Mutating a nanobody against a DUF2288 protein

The target was a DUF2288 domain-containing protein from Pseudomonadota, possibly just one domain of it.

Target sequence: MSVDTAGLKGKESMEEEKAKILGETAQIPWKDLQPWFAKGAVVNVSPELNLVDVAYALSIDDKERFERWTDENTVGAVTDAQALEWFDSNASLWAVVVRPWILVQVPAVE

Starting nanobody, numbered sequentially along the chain: QVQLVESGGGLVQVGGSLRLSCVVSGSISSLGAIGWYRQAPGKRREMVADIIGDSLTLYAGSVKGRFTISRDNAKKTSYLQMNNVKPEDTGVYYCRLDDYDDYWGQGTQVTVSS

Structure prediction before any mutation:
């Protein structure tokens, strides 16, 4: 038997958790997130990244990935300028909750 | 003066269903995030379900697939549909409104019996 059972269970658990996160991901108007923006709880995720992968990394406290994304400026707090732009344009964003945070991402234009 | 009033609690048999309601009254800027928490004797209060806006939902793993949260913004009401209930669902269920401020209801007892 050549298959590593521990490795398979770890991968299946990751995939199960990502599927849960995907099912909890939804589009929401930016205006509905104002209380959490005011509390500093909203995290912007660059369209270059997969929102579900970032949420999963956060859920398992993967500090190394988050430090790397923060250094690359692909994950970070929503800025006041960005929040204003989204408010004025009535933006709708992809969002998922990983308590105490709400991760958001601008949908692909099409 | 925001008030949250839960209703719909009571005795339910294992495998049964129950629907909880939370009516929000008073002056508020929005319904924000409205959700349900529960506390069993000797345990910490735990999140059961949250809904932000009309579409962003979160469930505790122990209730996903069995419970459904919804809201009716016109009636300022949140619902928790509890299906296929289990003994571990027993506890006091609290409605929470999380917007700029944090508000809680007084709770409603749910008791699951075999």
């Amino acid at each position: 038997m050549s298959v590593d059972t521990a490795g398979l269970k770890g991968k299946e658990s990751m995939e199960e958790e990502k599927a849960k996160i995907l099912g909890e991901t939804a589009q929401i108007p930016w205006k509905d997130l104002q209380p959490w923006f005011a509390k500093g709880a909203v995290v912007n995720v660059s369209p270059e990244l997969n929102l579900v992968d970032v949420a999963y990394a956060l859920s398992i406290d993967d500090k190394e990935r988050f430090e790397r994304w923060t250094d690359e400026n692909t994950v970070g707090a929503v800025t006041d300028a960005q929040a204003l732009e989204w408010f004025d344009s009535n933006a709708s964003l992809w969002a998922v909750v990983v308590r105490p945070w709400i991760l958001v991402q601008v949908p692909a234009v099409e | 003066q925001v008030q949250l009033v839960e209703s719909g609690g009571g005795l339910v048999q294992v495998g049964g269903s129950l629907r909880l309601s939370c009516v929000v009254s008073g002056s508020i800027s929005s319904l924000g995030a409205i959700g349900w928490y529960r506390q069993a004797p000797g345990k910490r209060r735990e999140m059961v379900a949250d809904i932000i806006g009309d579409s962003l939902t979160l469930y505790a793993g122990s209730v996903k697939g069995r419970f459904t949260i919804s809201r009716d913004n016109a009636k300022k009401t949140s619902y928790l549909q509890m299906n296929n209930v289990k003994p571990e669902d027993t506890g006091v269920y609290y409605c929470r409104l999380d917007d700029y401020d944090d508000y809680w209801g007084q709770g409603t007892q749910v008791t699951v019996s075999s």

All the structures and binding outcomes here were predicted by computer, and none was measured in an experiment.

Let us begin with I52F, in the binder's CDR2, where the isoleucine rested against I28 and W36 of the target. The I52F form was predicted to grip the target more tightly, and it became the current lead. The phenylalanine kept W36 and exchanged I28 for the target's V97 and I102, so the larger ring probably filled this hydrophobic patch better. Elsewhere, the backbone of binder Y59 gained a hydrogen bond to target E24, while binder Y37 lost one to target R99.

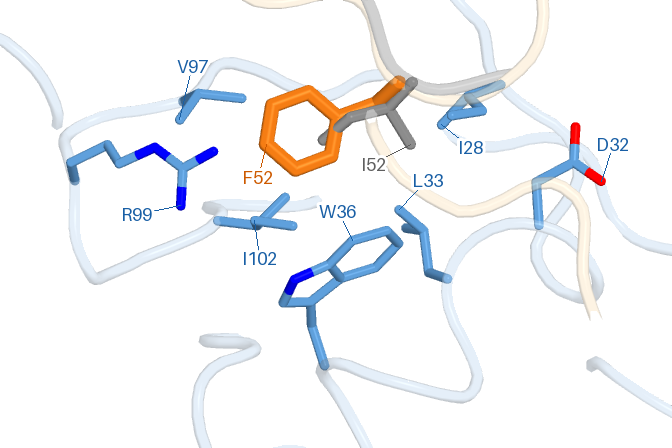
I52F near target I28, W36, V97 and I102, with the old side chain in gray, the new one in orange and target residues in blue. Here and below, any dashes link polar atoms that lie close in one sampled model; only those that persist from model to model count as bonds in the text.

The next mutant carried L58N, also in CDR2, replacing a leucine that lay against target V97. Our model estimated that L58N boosted binding, so it joined I52F in the current lead. The asparagine still touched V97, but it also hydrogen-bonded to the target's E24 and R99. An amide can both donate and accept hydrogen bonds, which likely suited a spot between opposite charges. In the binder's framework, M47 settled against target R99 and K64 formed a salt bridge with target E24.

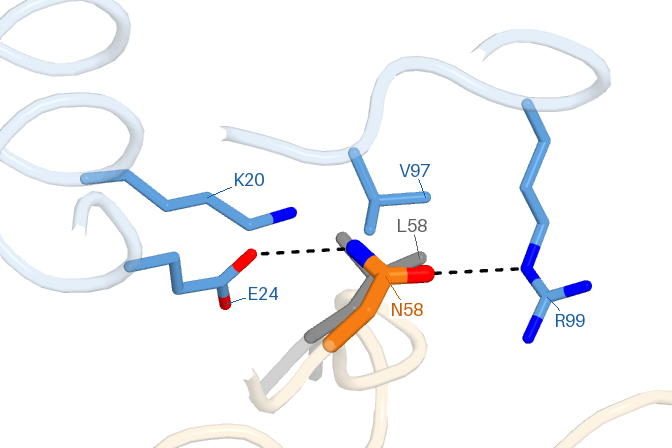
L58N with target E24, V97 and R99.

Then came S30G in CDR1, where the serine had no lasting contact with the target. The S30G variant showed improved predicted binding and was carried forward as the current lead. The glycine had no lasting contact either, and the salt bridge from binder K64 to target E24 disappeared. Glycine may have let the loop adopt a more suitable shape, but the contacts did not explain the gain.

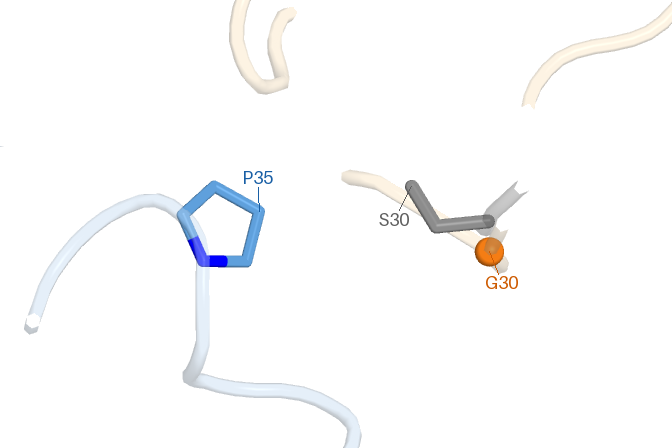
S30G with target P35.

In CDR3, Y100E replaced a tyrosine that sat against the target's P35 and A38. Our calculations indicated that Y100E strongly disfavored complex formation. The glutamate found no steady partner, and the binder's neighboring D99 lost touch with target P35. Proline and alanine offer a small nonpolar surface on this helix, probably a much better match for an aromatic ring than for a carboxylate.

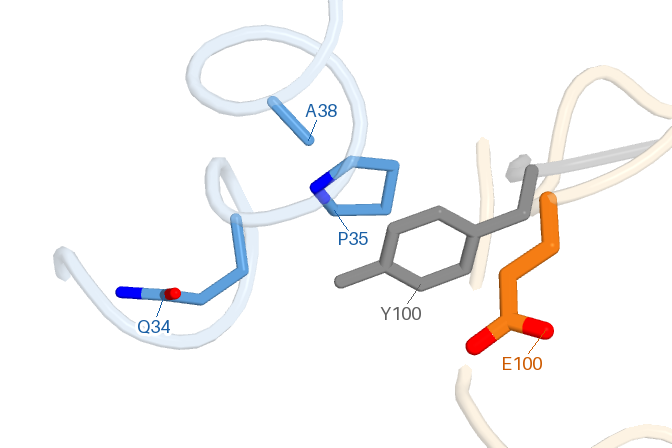
Y100E with target Q34, P35 and A38.

Back in CDR2, G53S added a small side chain where the glycine only grazed target I28 and D32. This form was predicted to grip the target far less tightly than the current lead. The serine also merely brushed those residues, but the interface around it shifted. Binder S55 lost its hydrogen bond to the backbone of target Q27, binder N58 lost its bond to target E24, and binder M47 left target R99. New contacts, including a salt bridge from binder D98 to target R99, evidently did not compensate. The loop may need glycine's small size or backbone freedom here.

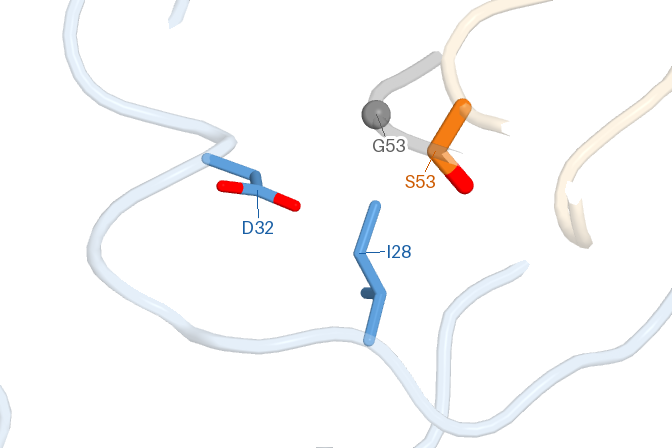
G53S with target I28 and D32.

With Y100V, the binder's tyrosine on target P35 and A38 gave way to a small hydrophobic residue. Our model estimated that this greatly diminished binding. The valine made no steady contact, binder D98 and D99 came away from target W36 and P35 respectively, and binder N58 lost its hydrogen bond to target E24, although binder K64 regained its salt bridge there. Being nonpolar was apparently not enough, and valine probably lacked the ring's reach and flat face.

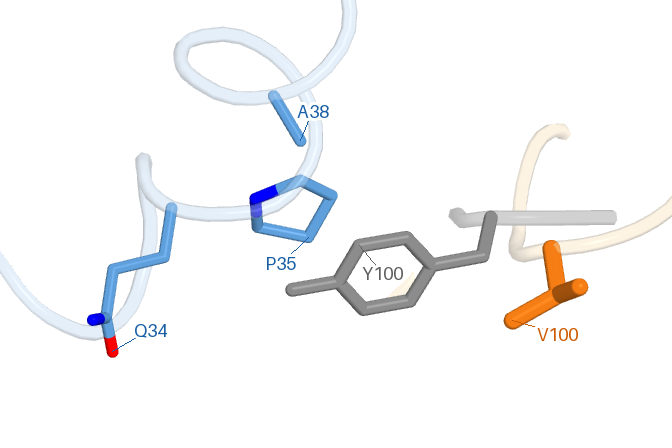
Y100V with target Q34, P35 and A38.

The mutation L56M changed a CDR2 leucine nestled among I28, A95 and V97 on the target's strands. The variant showed sharply reduced predicted binding. The model could not place it on the target with confidence, so there were no reliable new contacts to inspect. Methionine is hydrophobic too, but it is longer and unbranched, which suggested that this site was selective about shape.

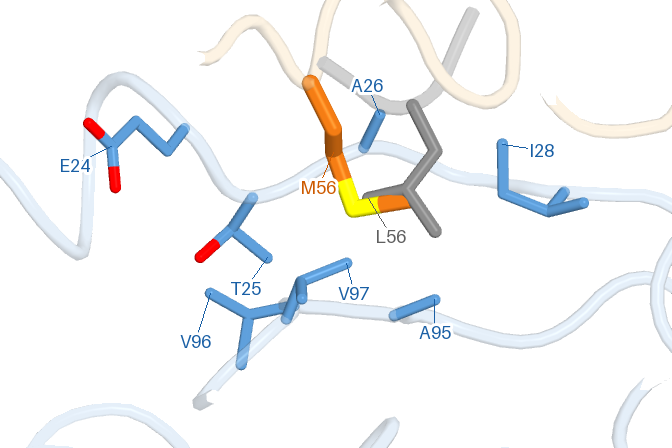
L56M with target residues including I28, A95 and V97.

Next, G53F put an aromatic ring on the binder at the glycine that skimmed target I28 and D32. Our calculations indicated that it heavily disfavored complex formation, and no dependable binding arrangement emerged. If even serine disturbed this loop, a phenylalanine was presumably too much to accommodate.

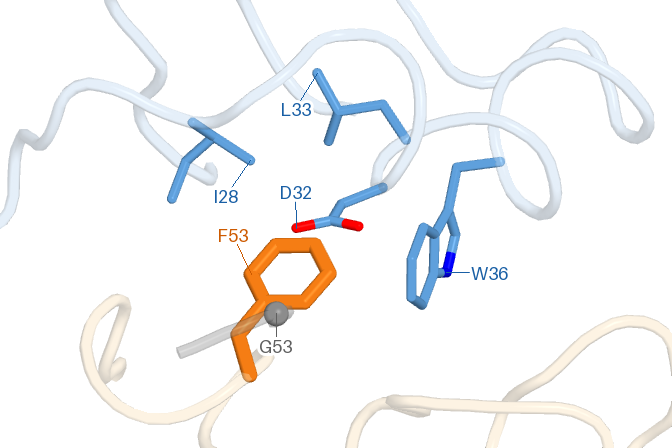
G53F with target I28, D32, L33 and W36.

G53V tried a compact, branched side chain at the same binder position, just within reach of target I28 and D32. The G53V form was expected to hold the target much more weakly than the current lead. Again the model settled on no convincing complex. Valine restricts the backbone as well as adding bulk, and either effect could have upset the loop.

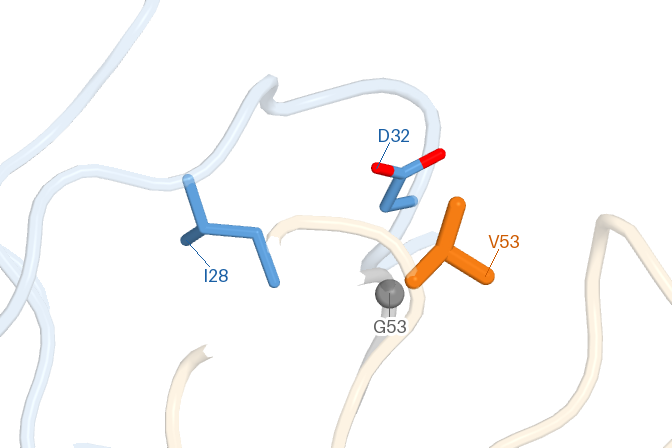
G53V, laid onto the earlier design's pose, with target I28 and D32.

G53K brought a positive charge to that glycine's place at the edge of target I28 and the acidic D32. Our model estimated that it diminished binding severely. The lysine lay against D32 without forming a salt bridge. As with serine, binder D98 paired with target R99, while binder M47, S55 and N58 lost their respective links to target R99, Q27 and E24. Such similar damage from such different side chains pointed to the loss of glycine itself as the likely cause.

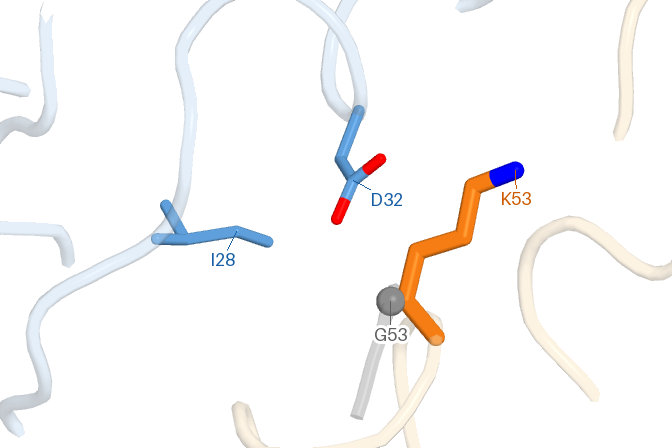
G53K with target I28 and D32.

The N58D mutant altered the binder's asparagine that hydrogen-bonded to target E24 and touched target V97. It showed reduced predicted binding, though the drop was milder than those at position 53. The aspartate kept V97 and gained a salt bridge with target R99, but it also placed a negative charge beside E24, and binder Y59 stopped leaning on that glutamate. Repulsion and the lost hydrogen bond probably outweighed the new ion pair.

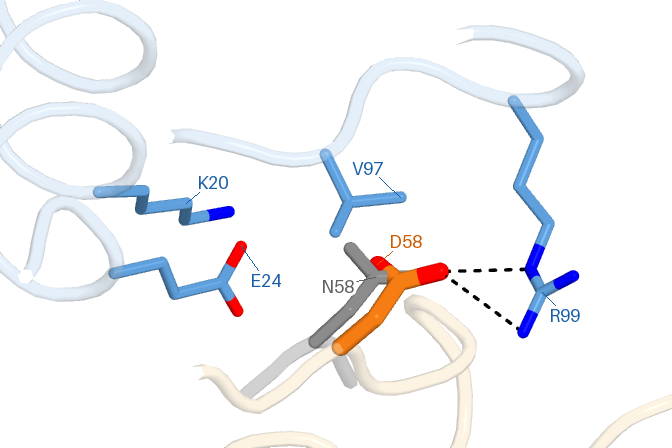
N58D with target E24, V97 and R99.

Y100W enlarged the CDR3 ring that covered target P35 and A38. Our calculations indicated that it strongly disfavored complex formation. The tryptophan touched the target's Q34 and P35 but no longer A38. Farther away, binder N58 and Y59 lost contacts with target E24, and binder K64 left target K20. The bigger ring may have shifted how the whole nanobody sat. Together with glutamate and valine, this suggested a need for tyrosine's particular size and shape.

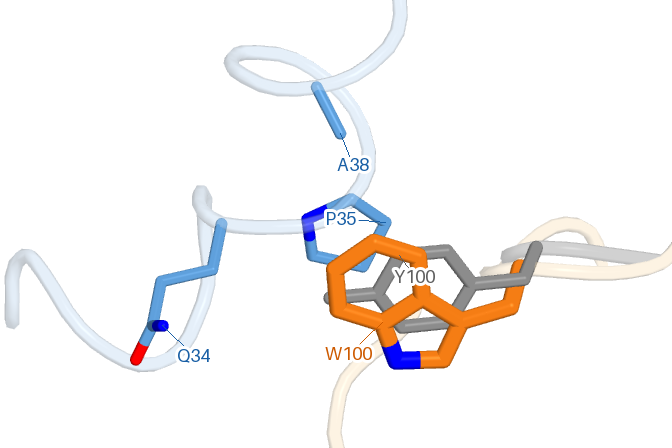
Y100W with target Q34, P35 and A38.

L56F introduced a ring where the binder's leucine met target I28, A95 and V97. This form was predicted to grip the target far less tightly, and the model found no trustworthy placement for it. Phenylalanine had helped at binder position 52, but here, like methionine, it probably fitted poorly into a space that matched leucine.

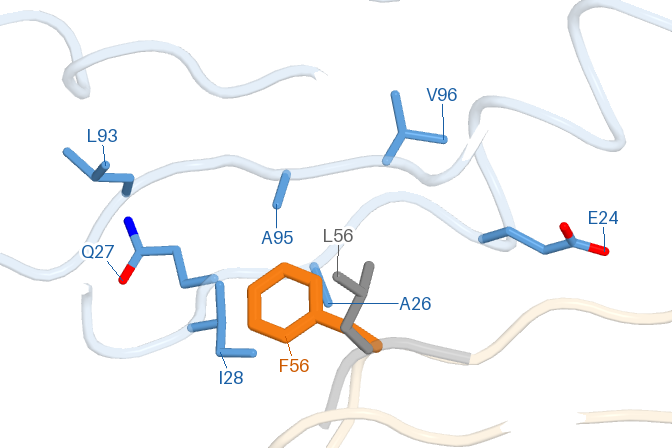
L56F, laid onto the earlier design's pose, with target residues including A26, I28 and A95.

In N58I, a hydrophobic side chain replaced the binder's amide next to target E24 and V97. Our model estimated that N58I diminished binding. The isoleucine rested on target V97 and R99 but could not hydrogen-bond to E24. In CDR3, Y100 picked up target Q34 while D99 lost target P35. Leucine, aspartate and isoleucine had all fared worse than asparagine, plausibly because none of those side chains could donate a hydrogen bond to the glutamate.

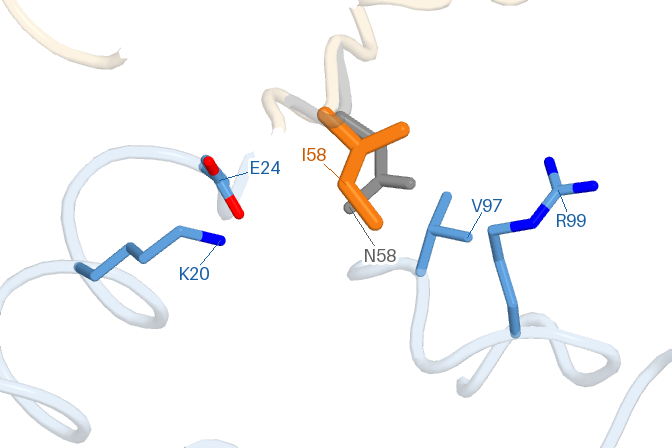
N58I with target E24, V97 and R99.

In CDR1, G32M placed a long side chain at a glycine that had only glancing contact with target W36. The variant showed greatly reduced predicted binding, and its position on the target was left uncertain. Methionine may have crowded the tryptophan or reshaped the loop, but without a reliable structure these remained guesses.

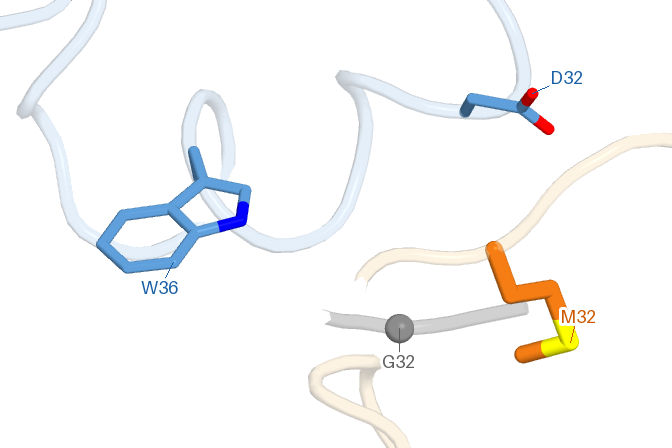
G32M with target D32 and W36.

D50G removed the CDR2 aspartate that formed a salt bridge with target R99. Our calculations indicated that D50G strongly disfavored complex formation, and the model gave no credible docked structure. The arginine had presumably lost an important charge partner, although a glycine could also have loosened the binder's own strand.

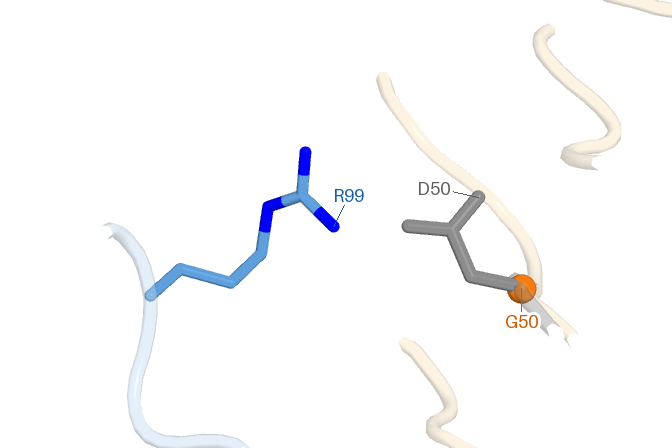
D50G, laid onto the earlier design's pose, with target R99.

The best design overall was therefore the one carrying I52F, L58N and S30G. It was predicted to bind far better than the starting nanobody, with a confidently modelled interface.

Final sequence: QVQLVESGGGLVQVGGSLRLSCVVSGSISGLGAIGWYRQAPGKRREMVADIFGDSLTNYAGSVKGRFTISRDNAKKTSYLQMNNVKPEDTGVYYCRLDDYDDYWGQGTQVTVSS

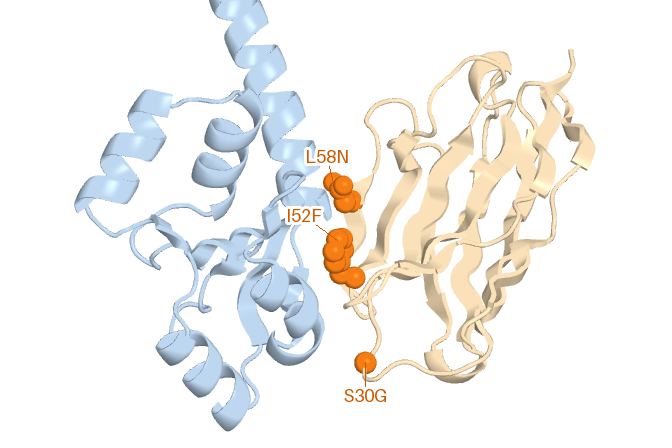
The whole final complex, with the target in pale blue, the binder in pale orange and the side chains that differ from the start as orange spheres.

So what did this target want from a binder? The predictions favored closely fitted hydrophobic side chains: phenylalanine at binder position 52 against target W36, V97 and I102, leucine at 56 against target I28, A95 and V97, and tyrosine at 100 over target P35 and A38. Among the polar contacts, they favored an aspartate at 50 to pair with target R99 and a neutral amide at 58 to bond with target E24. Binder D98 and D99 also engaged target K39, though neither was mutated.

The predictions also favored glycine at binder positions 30, 32 and 53, most convincingly at 53, where every replacement fared much worse despite how little the glycine touched. They argued against adding side chains at 32 or 53, removing the acid at 50, putting a negative or purely hydrophobic residue at 58, and exchanging L56 or Y100 even for chemically similar residues.